Editing a minibinder against a DUF523 protein

Our target is a DUF523 domain-containing protein from Frisingicoccus sp.

Target sequence: MKVLVSACLMGRNCKYNGGNNRNAAVLDFVKDKDVVEICPEMLSGLGAPRKSVELVQGCVRSRDGADFTREFQEGVRRAMERIRGEKIDLAVLQSRSPSCGVRQIYDGTFGKRLIDGQGLFARALSEAGIPLMDAAEVPCAGEENPL

Starting binder sequence: GEESKAAKKLRERQLKIAIKVAQSFIKRVRKKLSKKKVKKLKKKIKKEFKKVKKAPADPPEAVRFVIRKFKKFIKKQ

Co-folded model of the target and the binder:
């Protein structure tokens, strides 16, 4: 089984603030699988650290109003190109990300408010027919009472 | 409602992947459940997938559906 994973979930320091989203449940889930790690935002050319962004009516904007839509779209294009010809069975994506959010994204107000929606990369993967899983949906086998 | 051939094929792919995800989670929790409970869990998951296959109106992500059912089963143990 070949699984695409948001690179930050694997412990890569590719978040906007230079940190990661290392996720023990995701790491345990994929340890016996073929993994393709992708961070579409690192492929944008903006690097890490970079400005935090939210989706605003289809555009990618920072708090100060700067527009990064083209850069984020290019990152998604490059990510999709890198997996061209790969038989990706499942994508496990970082929650709430403007690129990787599966169920919810921030509403574009920078007020920590969530709406139903998908990030740019999640949408591209879904349109390609790849099943998605939000990282928050991965059960933790090491916990006695997973939520 | 007749589902298109393309939509049916996509849903069947999603169901196959959801079965593999469920098997992976069962493999991870095997030491915490008896063989009898593991067998029951596998049967329940298979039965639920047959229901989803038969009722295809706007299918949810099959993976999310399986995860929700698996969490409910574990919580009741």
């Amino acid at each position: 089984m070949k699984v695409l994973v948001s690179a930050c979930l694997m412990g890569r320091n590719c978040k906007y603030n230079g940190g990661n989203n290392r996720n023990a449940a995701v790491l345990d889930f994929v340890k016996d699988k073929d993994v393709v790690e992708i961070c579409p935002e690192m492929l944008s050319g903006l690097g890490a650290p970079r400005k935090s962004v939210e989706l605003v009516q289809g555009c990618v904007r920072s708090r100060d109003g700067a527009d990064f839509t083209r850069e984020f779209q290019e990152g998604v294009r490059r990510a999709m190109e890198r997996i061209r010809g790969e038989k990706i069975d499942l994508a496990v994506l970082q929650s709430r990300s403007p690129s990787c959010g599966v169920r919810q994204i921030y509403d574009g107000t920078f007020g920590k408010r969530l709406i139903d929606g998908q990030g740019l990369f999640a949408r591209a993967l879904s349109e390609a027919g790849i099943p998605l899983m939000d990282a928050a949906e991965v059960p933790c086998a090491g916990e006695e009472n997973p939520l | 409602g007749e589902e298109s051939k393309a939509a049916k094929k996509l849903r069947e792919r999603q169901l196959k992947i959801a079965i593999k995800v469920a098997q992976s989670f069962i493999k991870r929790v095997r030491k915490k459940l008896s063989k009898k409970k593991v067998k029951k869990l596998k049967k329940k998951i298979k039965k639920e997938f047959k229901k989803v296959k038969k009722a295809p109106a706007d299918p949810p992500e099959a993976v999310r559906f399986v995860i929700r059912k698996f969490k409910k089963f574990i919580k009741k143990q």

Every structure here, and every gain, loss or tie, is a computational estimate rather than a measurement.

We begin with K32R, in the binder's first helix, and it outperforms the starting design in silico. The lysine hydrogen bonds to the backbone of target A141. Arginine keeps that bond, adds one to the C140 backbone and packs against A141, probably because its broad guanidinium group can span neighboring carbonyls. Binder K71 also gains contacts with target A136 and E137. This design becomes the parent, the running best on which we make further edits.

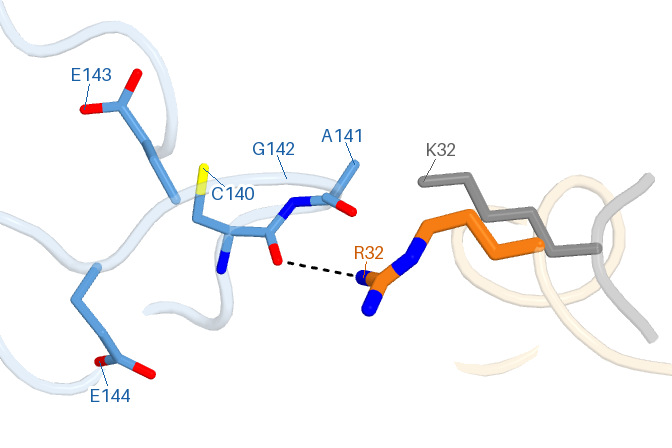
K32R beside target C140 through E144, with the old side chain gray, the new one orange and target residues blue. In every panel, a dashed line is a polar contact in that particular model; a bond that most other predictions lack is treated as absent in the text.

Next is Q14P, which ranks far lower than the parent. The glutamine hydrogen bonds to the backbone of target G129 and rests against P131. Proline cannot donate that bond and tends to disrupt helices, which may explain why no reliable complex emerges.

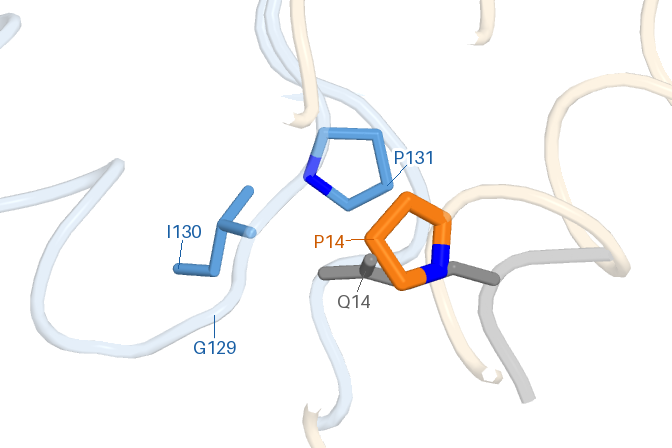
Q14P with target G129, I130 and P131.

L10A, a turn earlier, is predicted to be neutral. The leucine leans on target G129, while alanine makes no lasting contact, and binder R32 and K71 each give up an interaction too. The leucine's packing seems dispensable, but the parent stays.

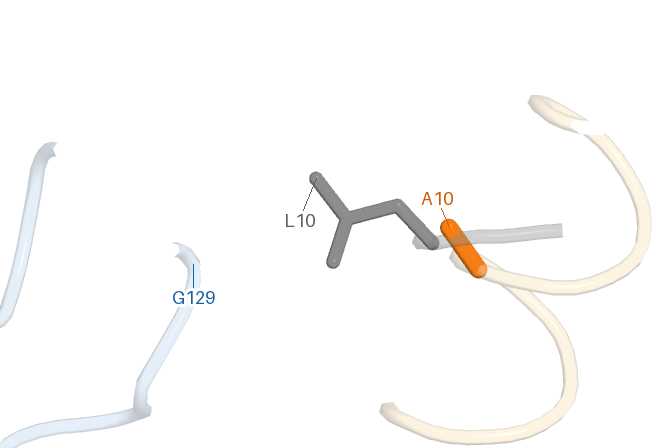
L10A near target G129.

Now take F25I, also in the first helix. It underperforms in silico. The phenylalanine lies against target F29, M133 and P139, and with isoleucine the binder's placement becomes uncertain. A shorter, branched side chain probably cannot cover this hydrophobic patch as the ring does.

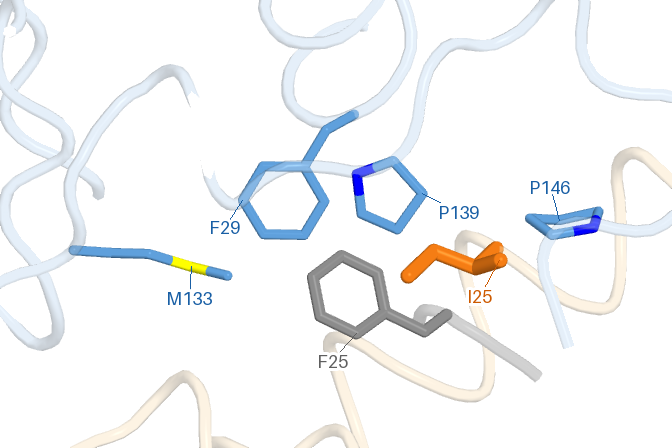
F25I with target F29, M133, P139 and P146.

The next step combines R32F with V63A, R64P and I67V in the third helix, and comes out far behind in the prediction. In the parent, R32 bonds to the target backbone, while V63 touches target P131, R64 touches R103, and I67 touches M133 and E137. The variant has no dependable pose. Lost hydrogen bonds, smaller side chains and a proline within a helix could all contribute.

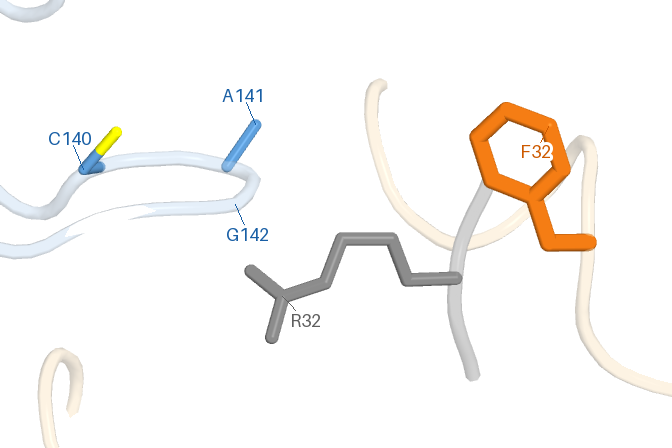
R32F, overlaid on the parent's pose, with target C140, A141 and G142.

K20L, in the first helix, is predicted to be deleterious. Both side chains pack against target M1, so the local contact does not explain the result. The losses are elsewhere: binder R28 leaves target F29, and binder K71 leaves A136 and E137.

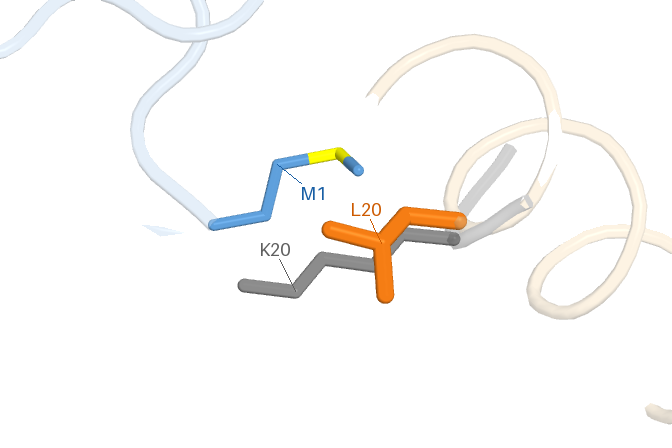
K20L next to target M1.

With I67Y, the design ranks far lower. The isoleucine sits against target M133 and E137, whereas the tyrosine variant cannot be placed with confidence. I suspect there is too little room here for an aromatic ring.

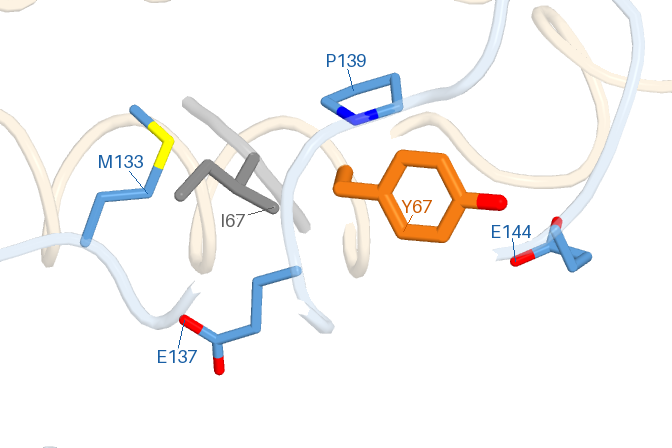
I67Y, superimposed on the parent's pose, with target M133, E137, P139 and E144.

Then come F25Y, K27Y, R28K and P60I, which together underperform by a wide margin in silico, with no convincing complex. P60 only grazes target S126, but the others are well engaged. F25 covers the hydrophobic patch, K27 forms a salt bridge with target D32, and R28 pairs with D28, touches F29 and bonds to the P139 backbone. A hydroxyl in the patch or the loss of K27's charge might hurt, though we cannot separate the effects.

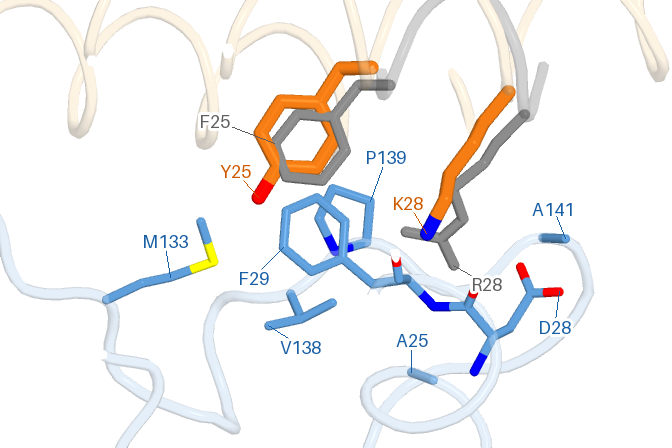
R28K and F25Y, laid over the parent's pose, with target A25, D28, F29, M133, V138, P139 and A141.

Our next set is R28A, P56R, P59A and P60T, and it comes out ahead in the prediction. A28 gives up the arginine's contacts, salt bridge included, and packs against target A141. Loop position 56 makes no steady contact before or after. At the start of the third helix, A59 now reaches target P131, and T60 packs on L132 and hydrogen bonds to its backbone.

The first helix adjusts too: binder V21 gains target F29, F25 trades M133 for V138, and V29 meets A141. Binder R13 and K71 lose backbone bonds to target I88 and A136. Replacing the prolines may help the third helix settle against the target, but no single edit can take the credit. All four enter the parent.

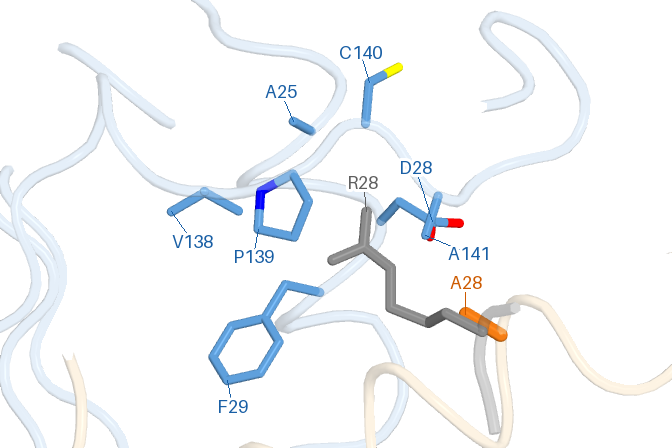
R28A with target A25, D28, F29 and V138 through A141.

We return to position 67 with I67S, which is predicted to be beneficial. The isoleucine in this parent packs on target M133. Serine instead lies against E137 and hydrogen bonds to its backbone. Binder F25 regains M133, K71 regains its bond to A136, and the T60 backbone bonds to target R103. Some contacts go, including binder Q14's bond to G129 and R64's salt bridge with E137. Recalling the tyrosine, we might infer that this site suits a small side chain that can reach the target backbone. We keep the serine.

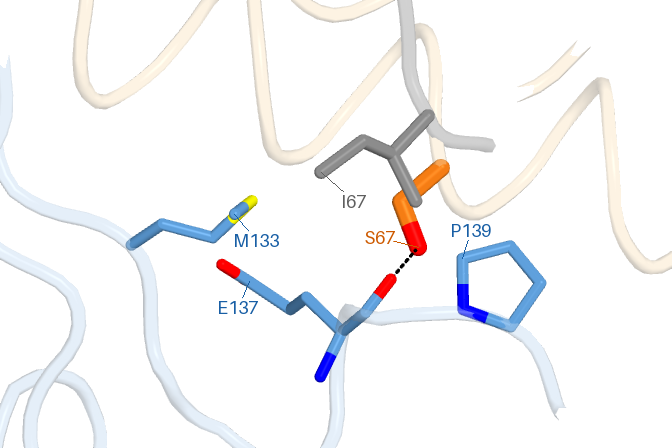
I67S with target M133, E137 and P139.

The pair I17R and F70M ranks far lower, and its binding pose is unresolved. In the parent, I17 in the first helix packs against target D89, and F70 in the third against P139. Arginine might seem a natural partner for aspartate, but both edits replace shaped hydrophobic side chains with flexible ones, and either could be responsible.

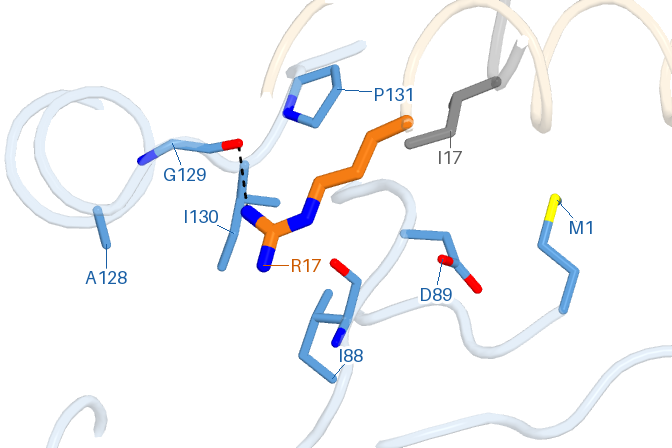
I17R with target M1, I88, D89 and A128 through P131.

V38I and V63I together outperform the parent in silico. Position 38, in the second helix, stays clear of the target with either residue. Position 63 packs on target M133 before and after, and binder Q14 gains contact with P131. The extra carbon at 63 may improve the fit against methionine, though position 38 could act through the binder's fold. Both edits carry forward.

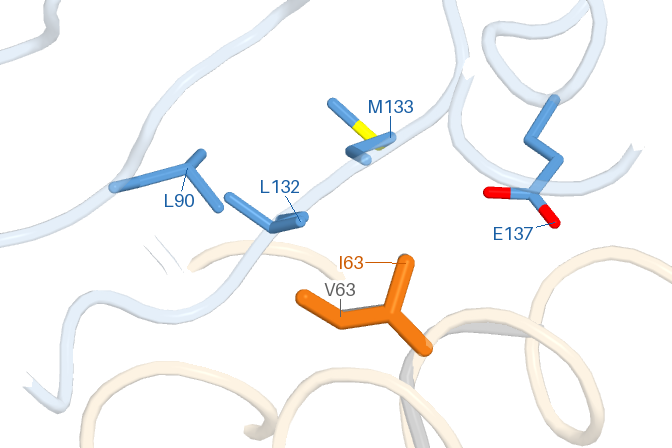
V63I with target L90, L132, M133 and E137.

K75R leaves the ranking essentially unchanged. Near the end of the third helix, neither side chain holds on to the target, and the charge is the same. The parent keeps its lysine.

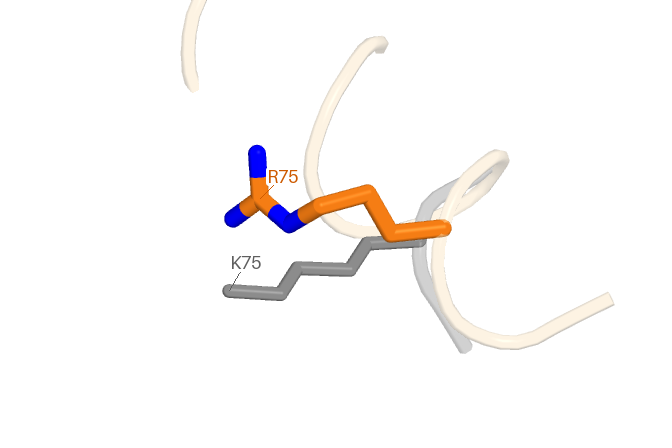
K75R, with no target residue close enough to draw.

R11L, in the first helix, comes out far behind in the prediction. The arginine has no steady contact with the target, yet the leucine variant lacks a trustworthy pose. The contacts do not account for this.

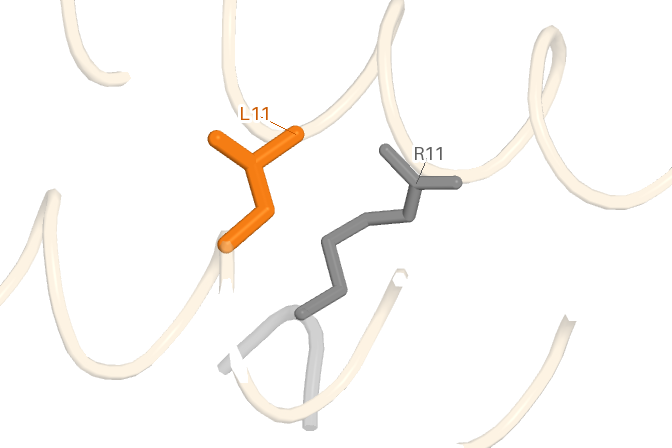
R11L, placed on the parent's pose, with no target residue within drawing range.

K20D with K75R is predicted to be neutral, so the parent stands. Aspartate packs on target M1 as lysine does, position 75 remains out of contact, and binder Q14 loses P131. Since K75R alone also ties, position 20 apparently needs no positive charge. It may prefer a polar residue to leucine, although those edits have different parents.

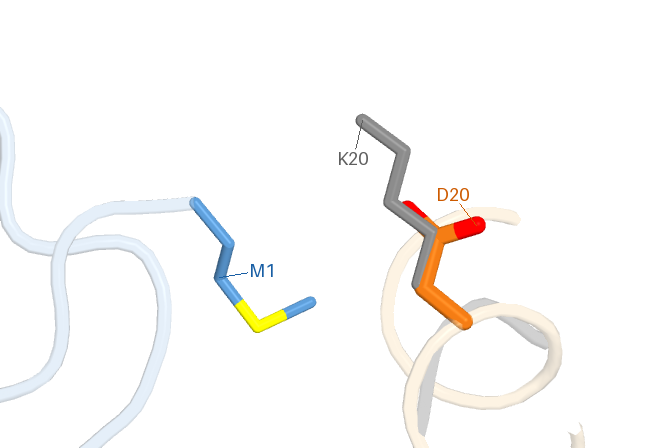
K20D beside target M1.

F49I with F70H underperforms heavily in silico, leaving the binder without a well-defined position. F49, in the second helix, has no steady target contact and may support the fold. F70 packs on target P139, which a smaller, more polar histidine might do less well. Both variants that replace F70 fare badly, but each carries another edit.

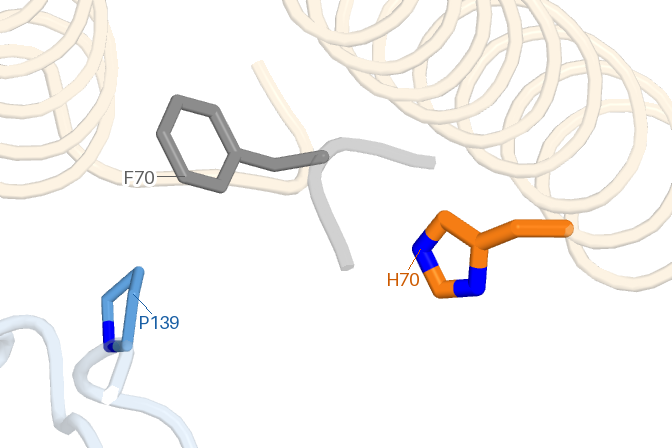
F70H, overlaid on the parent's pose, with target P139.

The best design overall is the one produced by V38I and V63I, which also carries R28A, K32R, P56R, P59A, P60T and I67S. It ranks far higher than the start, and its predicted interface is confident.

Final binder sequence: GEESKAAKKLRERQLKIAIKVAQSFIKAVRKRLSKKKIKKLKKKIKKEFKKVKKARADATEAIRFVSRKFKKFIKKQ

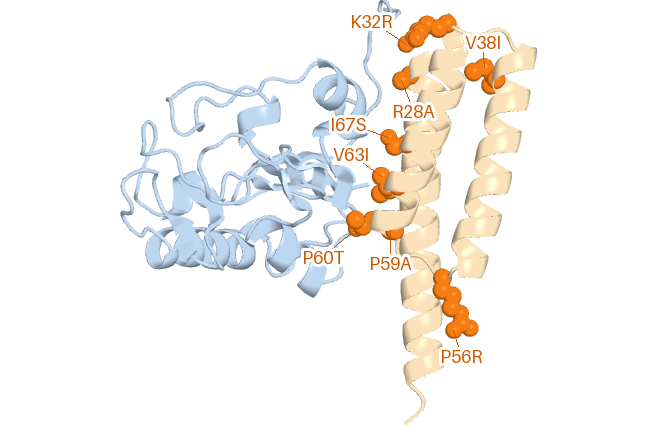
The final complex, with the target pale blue, the binder pale orange and side chains that differ from the start as orange spheres.

So what does this target want? The predictions favor hydrophobic cover over target F29, L90, M133, V138 and P139, supplied by the binder's first and third helices. That means a phenylalanine at 25, aliphatic side chains at 21 and 63, and probably phenylalanine at 70. Beside them, binder I17 packs on target D89 and A59 on P131.

Around that core, the predictions favor hydrogen bonds to the target backbone, from small hydroxyl side chains at 60 and 67 to L132 and E137, and from Q14 and K71 to G129 and A136. Binder S24 bonds to target K33, while R13, K27 and E61 form salt bridges with D89, D32 and R103, though none of these is edited alone. Arginine at 32 helps when introduced, but is not among the final contacts, and the salt bridge from 28 appears expendable.

The predictions argue against proline at 14, isoleucine at 25, a bulky ring at 67, and leucine at 11 or 20. Position 11 is worth remembering, because a residue can matter to the modelled complex without steadily touching the target.